Designing an antibody against a Stenotrophomonas histidine kinase

How does an antibody grip a sheet of strands where acidic and basic side chains lie intermixed with a few nonpolar ones? Charged groups give up their water only at a cost, and their long side chains offer both polar tips and greasy stems. That is the problem posed by this histidine kinase sequence from the Stenotrophomonas maltophilia group. Nothing here has been assayed: all structures and effects on binding are a model's predictions.

The target: MNKLLDDLLAYSRSKLGDGMAIHPVDCDLAQSLGEEVELLRAALHHVPIKYEAEGDARGCFDASSLREAVHNLTTNAAKYGEHGTDVRISLEGLVDQIMITVSNTGAELSDEAFNSLFDPLRRGSHNASQGEHASLGLGLFLVREICHAHRGKVHGRWRDGRTSFVITLPKNAD

The starting antibody Fv: VH: EVQLVESGGGLVQPGGSLRLSCAASGFSISNAAMHWVRQAPGKGLEWVASISRDGENTYYADSVKGRFTISADTSKNTAYLQMNSLRAEDTAVYYCARESPTPNIPYWGQGTLVTVSS VL: DIQMTQSPSSLSASVGDRVTITCRASQSIGDYLAWYQQKPGKAPKLLIYSADDLASGVPSRFSGSRSGTDFTLTISSLQPEDFATYYCQQDYGNPFTFGQGTKVEIK

A model of the two together, with the target as the first chain:
């Protein structure tokens, strides 16, 4: 309930042109996301969650907001993923960017269906429940806003039975 | 630093067999999808085979299906391409490539040449 | 299978020129298209992924765009190190398929 209200407030602020406020500091995202994964494993105890970090994930980020983004993607993956399959979280530190991928096993989605998941007024039609998809849509909208605040982006794809959401952020954008 | 080093190429007669190796460092191959892509002399790139990051799924181009087998040995951190019943049209440089979690292939080895001729 | 038709097959250009290479998919592939650069004797190097996203470490003079099933790689001001062969690749369907390549040569 409080999460849905907070998400609705964030949505309203974005429509009024305020954008999301973030507070970037120098941090190591590999450690920050590792801590979030441990919390997610405790909360989602019957869903296997696999976490891998590669490269140098240090940079100027709002770790709290990125943990929230990963939280929202992971709970989505656990909720809509095939029962008994794992959720995978990958972090890649590259020379000038960070990539974070959250993936699960699931049914194929079109590009149109993926794009509609980020708009709370639109929904993927295949597994929609009005109440729960409204809450999920607000969570994914928040992920997009967090990415945009870091001058990054998020997109989804489906391949070989897996749905992936990919966050891309500049590491030291000037 | 991610690195891929192919080996095992060489000259082989038609109908023969060859096993290519791709030694990986800087990551565990159990956590990345791996691909073989080939390039005949003076020609373009052709995808050959893939193995999924969990190791449970393999995929092959129609031109090699039934003749080539992709595999991985996590204890040696090495991917393999077993090539049987080789034909002259299999002559190419064979690249090992690692897919990133995004839908792209940023990591390539330097390639190993396979020549199939009498 | 999804065919990728790349044009031109070659072009000649001078340093400083704007260069445009086009790739057409035989069906809708969304944004699942990558561009690679290959120099003789070297492995391909990823330039662009997801149709218009610049790969890590790639100069900003490279850009990609999409209009329907038509995809474009643009080099805004050609540099000496950009003389190479360029390939598009779709990763929407299995199998992955590549365009036939475009060789960019010095005029």
């Amino acid at each position: 309930m409080n999460k849905l209200l907070d998400d609705l407030l964030a949505y309203s602020r974005s429509k009024l042109g305020d954008g999301m406020a973030i507070h970037p500091v120098d941090c190591d995202l590999a450690q920050s996301l590792g801590e979030e994964v441990e919390l997610l494993r405790a909360a989602l105890h019957h869903v296997p969650i696999k976490y891998e970090a590669e490269g140098d994930a240090r940079g100027c980020f709002d770790a709290s907001s990125l943990r929230e983004a990963v939280h929202n993607l992971t709970t989505n993956a656990a909720k809509y993923g095939e029962h008994g399959t794992d959720v995978r979280i990958s972090l890649e530190g590259l020379v000038d960017q960070i990539m974070i991928t959250v993936s699960n096993t699931g049914a194929e989605l079109s590009d149109e269906a993926f794009n509609s998941l980020f708009d709370p007024l639109r929904r993927g039609s295949h597994n929609a429940s009005q109440g729960e998809h409204a809450s999920l849509g607000l969570g994914l909208f928040l992920v997009r806003e967090i990415c945009h605040a870091h001058r990054g982006k998020v997109h989804g794809r489906w391949r070989d039975g897996r749905t992936s959401f990919v966050i891309t952020l500049p590491k030291n954008a000037d | 630093e991610v690195q891929l080093v192919e080996s095992g190429g060489g000259l082989v007669q038609p109908g023969g067999s060859l096993r290519l190796s791709c030694a990986a460092s800087g990551f565990s191959i159990s956590n990345a999808a791996m691909h073989w892509v080939r390039q005949a002399p003076g020609k373009g790139l052709e995808w050959v085979a893939s193995i999924s990051r969990d190791g449970e799924n393999t995929y092959y181009a129609d031109s090699v299906k039934g003749r080539f087998t992709i595999s991985a040995d996590t204890s040696k951190n090495t991917a393999y391409l077993q090539m049987n019943s080789l034909r002259a049209e299999d002559t190419a440089v064979y690249y090992c490539a690692r897919e990133s979690p995004t839908p792209n292939i940023p990591y390539w080895g330097q390639g190993t040449l396979v020549t199939v001729s009498s | 299978d999804i065919q990728m038709t790349q044009s031109p097959s070659s072009l000649s250009a001078s340093v400083g020129d704007r260069v445009t290479i086009t790739c057409r998919a035989s069906q809708s592939i969304g944004d699942y298209l990558a561009w690679y650069q290959q120099k003789p004797g070297k492995a391909p190097k990823l330039l662009i992924y997801s149709a218009d996203d610049l790969a890590s470490g790639v100069p900003s003079r490279f850009s990609g765009s999409r209009s329907g099933t038509d995809f474009t790689l643009t080099i805004s001001s050609l540099q000496p190190e950009d003389f190479a062969t360029y390939y598009c690749q779709q990763d929407y369907g299995n199998p992955f398929t590549f365009g036939q390549g475009t060789k960019v040569e010095i005029k």

Numbering runs sequentially along each chain, without an antibody scheme. Antibody residues are marked heavy-chain or light-chain, and all others belong to the target. Each design is built on, and compared with, the incumbent, the best so far.

1. Problem: What does tyrosine in place of light-chain Asp91 do? Solution: It brings a large predicted loss. The aspartate forms a salt bridge with Arg157, while its backbone hydrogen-bonds to Arg157 and Arg159. With tyrosine, no reliable complex emerges. Exchanging a compact negative charge for a bulky ring probably suits these arginines poorly.

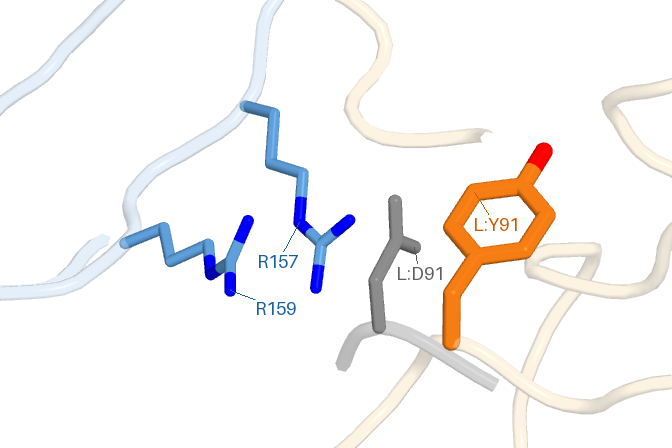
Tyrosine in place of light-chain Asp91 beside Arg157 and Arg159, with the old side chain gray, the new one orange and target residues blue. Throughout, dashed lines are the polar contacts of just the one model drawn; the text follows the consensus of the predictions, so the two can differ.

2. Problem: How does histidine in place of heavy-chain Asn31 fare? Solution: It ranks far lower. The asparagine rests against Glu52, but the histidine design cannot be placed with confidence. That modest original contact does not explain so large a drop.

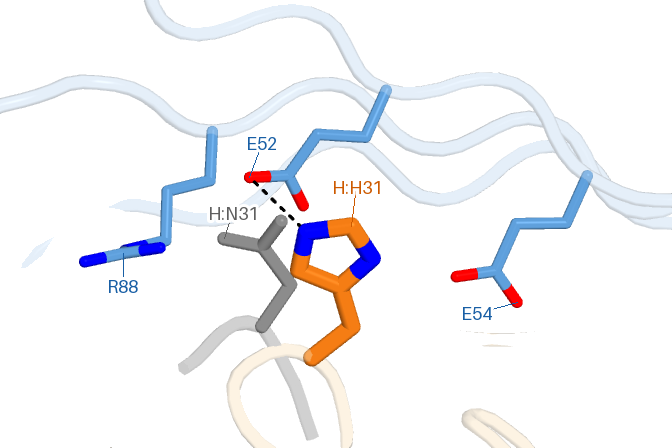
Histidine in place of heavy-chain Asn31, with Glu52, Glu54 and Arg88.

3. Problem: What about leucine in place of light-chain Ser56? Solution: The result is a predicted loss, and the binding geometry becomes uncertain. The serine touches Leu94 and hydrogen-bonds to Asp96 and to the backbone of Val95 and Asp96. Leucine's side chain makes no hydrogen bonds, which likely matters more than having a nonpolar neighbour.

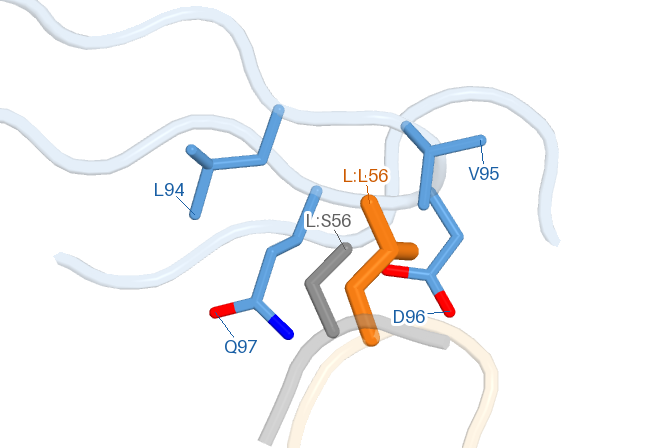
Leucine in place of light-chain Ser56, overlaid on the earlier pose, with Leu94, Val95, Asp96 and Gln97.

4. Problem: What follows from aspartate in place of light-chain Asn94? Solution: A large predicted loss follows, with no dependable placement. Asparagine both donates and accepts hydrogen bonds, here engaging Arg159 and Asp160. Aspartate might suit the arginine, but it lacks the side-chain donor and may be repelled by Asp160.

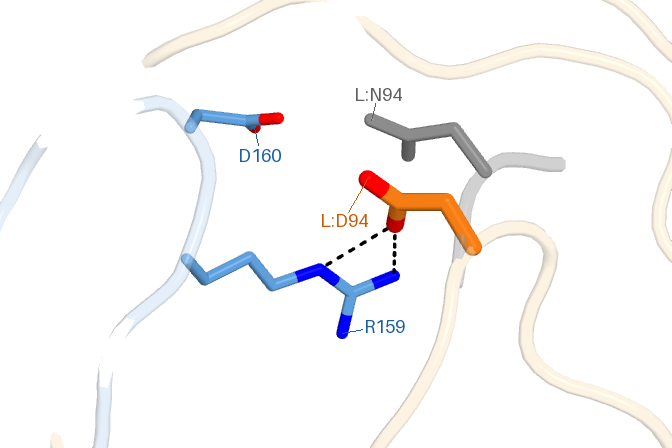
Aspartate in place of light-chain Asn94, with Arg159 and Asp160.

5. Problem: What happens with histidines in place of heavy-chain Arg53 and Arg98, glutamate in place of heavy-chain Tyr107, and lysine in place of light-chain Tyr92? Solution: The design ranks far lower and has no settled complex. In the incumbent, heavy-chain Arg53 lies against Arg88, heavy-chain Arg98 pairs with Glu54 and Glu92, heavy-chain Tyr107 hydrogen-bonds to Glu92, and light-chain Tyr92 grazes Glu108 and Arg159. Removing positive charge and adding an acid near Glu92 is a plausible cause, though no replacement is isolated.

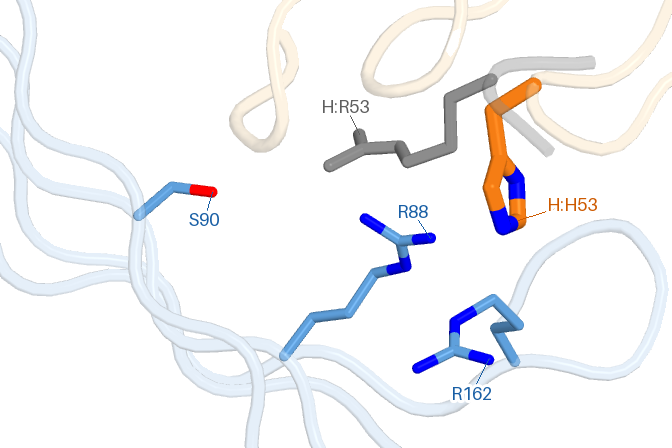
Histidine in place of heavy-chain Arg53, overlaid on the earlier pose, with Arg88, Ser90 and Arg162.

6. Problem: What of histidines in place of heavy-chain Arg98 and Ser100, valine in place of heavy-chain Tyr107, and glutamine in place of light-chain Phe96? Solution: The predicted loss is large, and the docking is unresolved. The replacements remove the arginine and tyrosine that engage Glu92, a serine that brushes it, and a ring lying against Arg159. Designs 5 and 6 together suggest that Glu92 needs its partners, without proving it.

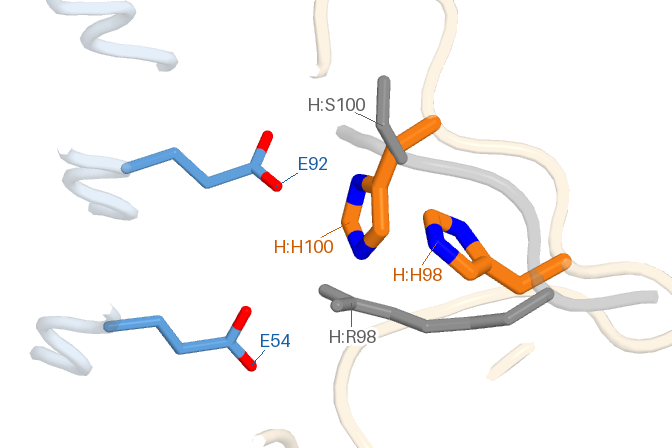
Histidines in place of heavy-chain Ser100 and Arg98, overlaid on the earlier pose, with Glu54 and Glu92.

7. Problem: What does phenylalanine in place of heavy-chain Pro103 bring? Solution: It brings a large predicted gain and becomes the incumbent. Proline touches only Arg157, whereas phenylalanine spreads across Arg157, Arg159 and Arg162. An aromatic face can cover arginine stems and attract their positive tips, which probably explains the gain. Elsewhere, the backbone of heavy-chain Ser30 picks up a hydrogen bond to Arg88, while heavy-chain Arg98 loses its salt bridge with Glu92.

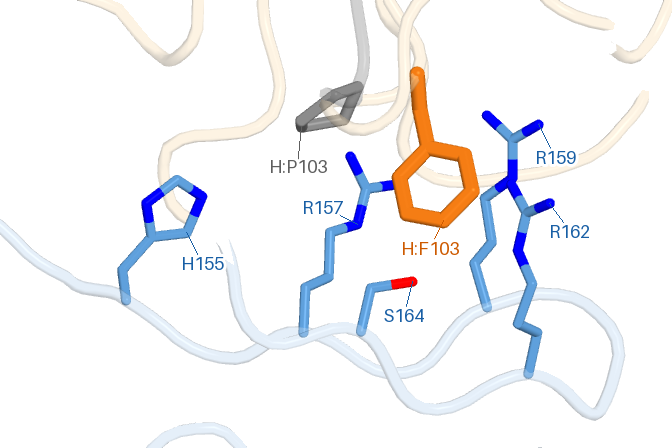
Phenylalanine in place of heavy-chain Pro103, with Arg157, Arg159 and Arg162.

8. Problem: How do aspartates in place of heavy-chain Asn31, Arg53 and Phe103 fare alongside valine in place of light-chain Ser56? Solution: They rank far lower, yielding no trustworthy structure. The first aspartate puts an acid where asparagine hydrogen-bonds to Glu52, the other two displace side chains lying against target arginines, and valine removes the hydroxyl near Asp96. Any of these could contribute.

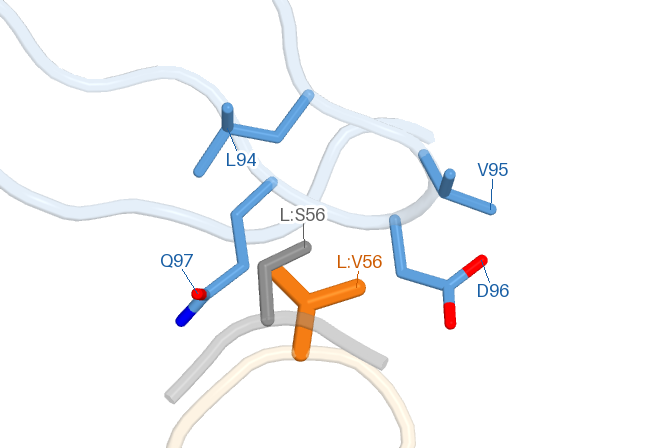
Valine in place of light-chain Ser56, with Leu94, Val95, Asp96 and Gln97.

9. Problem: What comes of proline in place of heavy-chain Thr102? Solution: The outcome is a large predicted loss. The threonine sits against Val166, and with proline the complex is poorly defined. Proline removes a backbone NH and directly follows heavy-chain Pro101, so it may force the loop into an unsuitable shape.

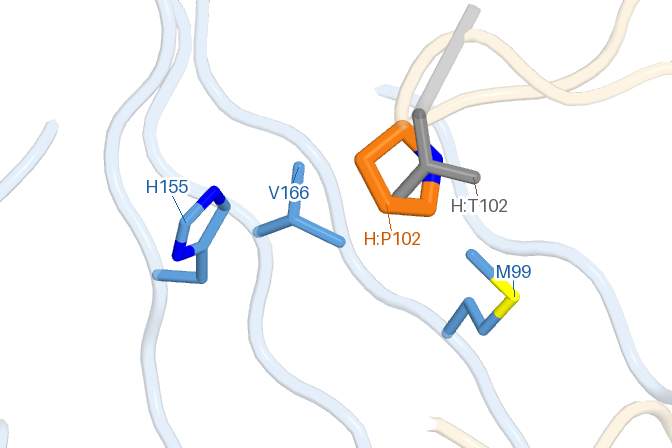
Proline in place of heavy-chain Thr102, with Met99, His155 and Val166.

10. Problem: What is the effect of aspartate in place of heavy-chain Ser28? Solution: The ranking is essentially unchanged, and the incumbent stays. Neither residue keeps a steady contact with the target, so the added charge presumably faces water.

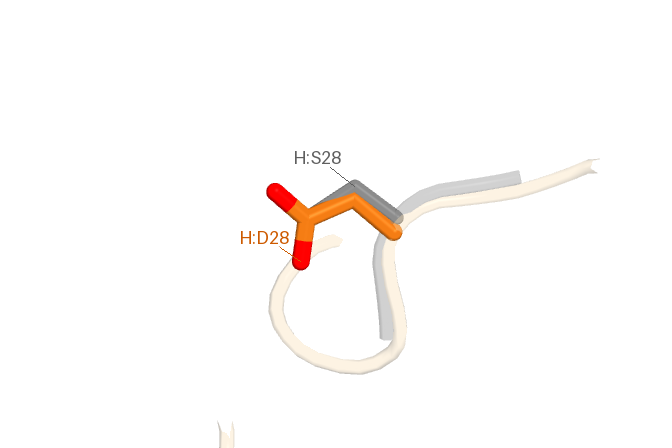
Aspartate in place of heavy-chain Ser28, with no target residue close enough to be drawn.

11. Problem: What does aspartate in place of heavy-chain Phe103 do by itself? Solution: It ranks far lower. The aspartate touches Arg157 and forms a salt bridge with it, but gives up the ring's contact with Arg159 and Arg162. New hydrogen bonds elsewhere, including heavy-chain Tyr59 to Asp160, do not compensate. Since proline also ranks far below phenylalanine, broad coverage of the arginines seems to count for more here than charge pairing.

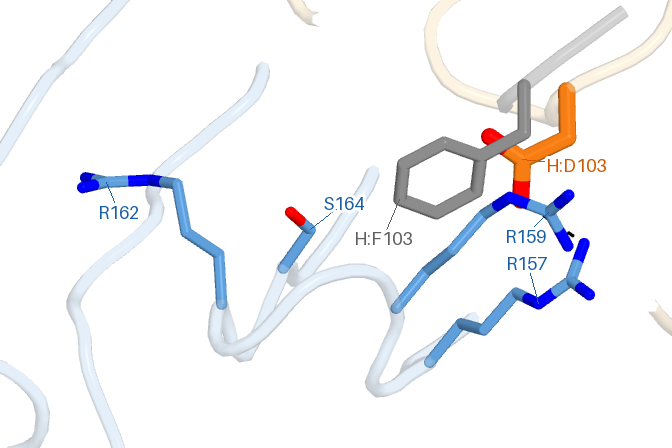
Aspartate in place of heavy-chain Phe103, with Arg157, Arg159 and Arg162.

12. Problem: What results from histidine in place of heavy-chain Asn31, tyrosine in place of heavy-chain Asn57, leucine in place of heavy-chain Thr102, and tyrosine in place of light-chain Phe96? Solution: This is a predicted gain, and all four replacements pass into the new incumbent. Leucine extends threonine's contact with Val166 to Met99, His155 and Arg157, plausibly filling a partly nonpolar patch. Heavy-chain Tyr57 reaches Asp160, where asparagine had no steady contact, and light-chain Tyr96 keeps its ring against Arg159 while adding a hydrogen bond. Histidine trades a hydrogen bond to Glu52 for one to Glu54, touching both. Credit cannot be divided, but the histidine that ranks far lower in design 2 is accommodated here, so its surroundings appear to matter.

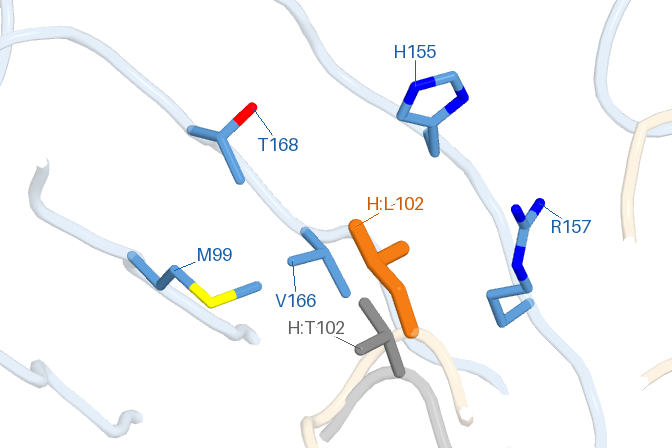
Leucine in place of heavy-chain Thr102, with Met99, His155, Arg157 and Val166.

13. Problem: What about tryptophan in place of heavy-chain Tyr57, serine in place of heavy-chain Leu102, glycine in place of light-chain Tyr32, and glutamate in place of light-chain Asp53? Solution: Together they give a large predicted loss. Tryptophan still meets Asp160, and glutamate still pairs with Lys153, though the hydrogen bond to His155 goes. Serine retains only Val166 from leucine's patch, and glycine scarcely reaches Arg157, where tyrosine lay against both it and Asp111. The two shrunken side chains are the likeliest causes, though neither is tested alone.

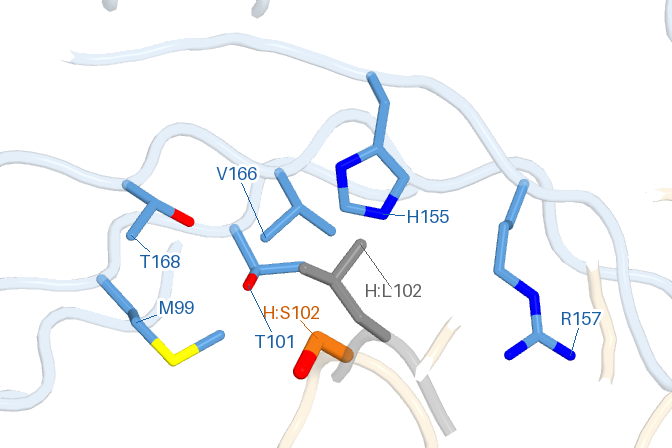
Serine in place of heavy-chain Leu102, with Met99, His155, Arg157 and Val166.

14. Problem: How does histidine in place of heavy-chain Tyr57 compare? Solution: It ranks about level, leaving the incumbent in place. Either ring rests against Asp160, so this contact apparently does not require tyrosine in particular.

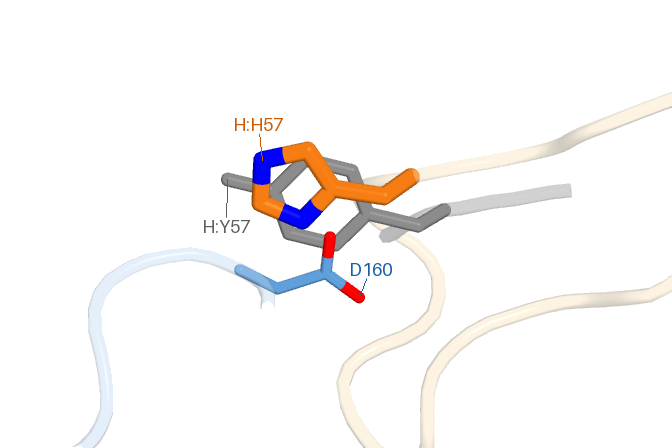
Histidine in place of heavy-chain Tyr57, with Asp160.

15. Problem: What happens with alanine in place of heavy-chain Phe27, arginines in place of heavy-chain Tyr57 and Tyr107, and threonine in place of light-chain Ser50? Solution: The combination ranks far lower. Heavy-chain Arg107 turns a hydrogen bond with Glu92 into a salt bridge, and heavy-chain Arg57 keeps contact with Asp160. However, threonine loses serine's hydrogen bond to Arg157, and heavy-chain Arg53 parts from Glu52. Alanine, like phenylalanine, only skims Glu54, but may support its own loop less well. Whichever is responsible, the new salt bridge does not offset it.

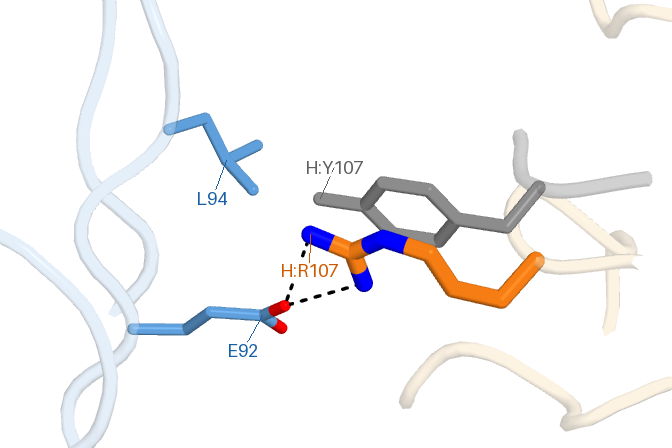
Arginine in place of heavy-chain Tyr107, with Glu92 and Leu94.

16. Problem: What does tyrosine in place of heavy-chain Arg53 change? Solution: There is little predicted difference, and the incumbent remains. The arginine pairs with Glu52 but also presses against the like-charged Arg88. Tyrosine leaves both and lies against Arg162, while heavy-chain His31 loses its hold on Glu54. The attractions lost may roughly balance the repulsion relieved and the new packing.

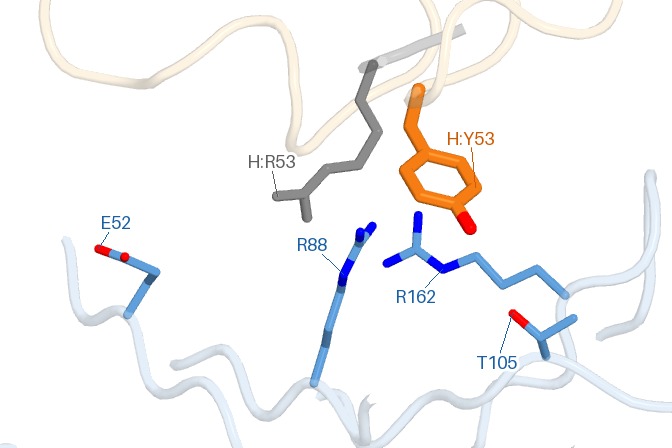
Tyrosine in place of heavy-chain Arg53, with Glu52, Arg88 and Arg162.

17. Problem: How does asparagine in place of light-chain Ser56 fare? Solution: It ranks about the same and is not carried forward. Asparagine drops serine's contact with Leu94 and its hydrogen bond to the Asp96 side chain, but still touches Gln97 and hydrogen-bonds to the Asp96 backbone. Set beside the leucine and valine designs, this suggests that the position prefers a small polar side chain.

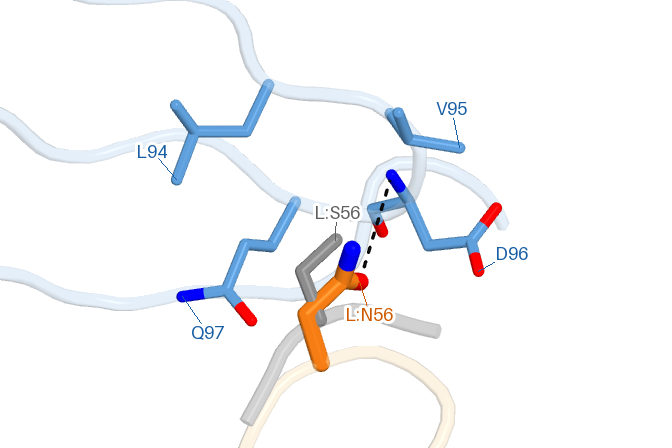
Asparagine in place of light-chain Ser56, with Leu94, Val95, Asp96 and Gln97.

The best overall is design 12, which ranks far higher than the start and has a confidently predicted interface. It carries heavy-chain His31, Tyr57, Leu102 and Phe103, with light-chain Tyr96.

Its sequence: VH: EVQLVESGGGLVQPGGSLRLSCAASGFSISHAAMHWVRQAPGKGLEWVASISRDGEYTYYADSVKGRFTISADTSKNTAYLQMNSLRAEDTAVYYCARESPLFNIPYWGQGTLVTVSS VL: DIQMTQSPSSLSASVGDRVTITCRASQSIGDYLAWYQQKPGKAPKLLIYSADDLASGVPSRFSGSRSGTDFTLTISSLQPEDFATYYCQQDYGNPYTFGQGTKVEIK

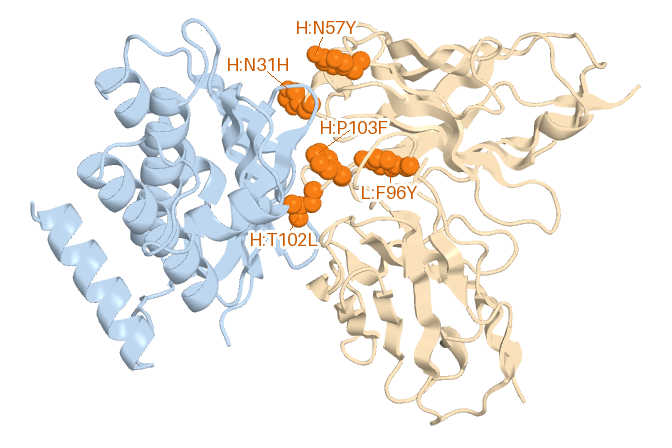
The whole final complex, with the target pale blue, the antibody pale orange and the side chains that differ from the start as orange spheres.

What, then, does this target want? Above all, the predictions favor an aromatic ring at heavy-chain position 103, lying over Arg157 and Arg159. The best design also surrounds those arginines with the rings of light-chain Tyr32 and Tyr96 and the acids of light-chain Asp31 and heavy-chain Glu99. With less certainty, the predictions favor a sizeable nonpolar side chain at heavy-chain position 102, against Met99 and Val166.

Around that centre, the modelled interface uses light-chain Asp52 and Asp53 for Lys153, heavy-chain Arg98 and Tyr107 for Glu92, and a small hydrogen-bonding residue at light-chain position 56 for Asp96. Heavy-chain positions 28, 53 and 57 allow some variation. The predictions disfavor aspartate at heavy-chain 103 or light-chain 94, proline at heavy-chain 102, tyrosine at light-chain 91 and leucine at light-chain 56, and they warn against giving up broad packing to gain a salt bridge.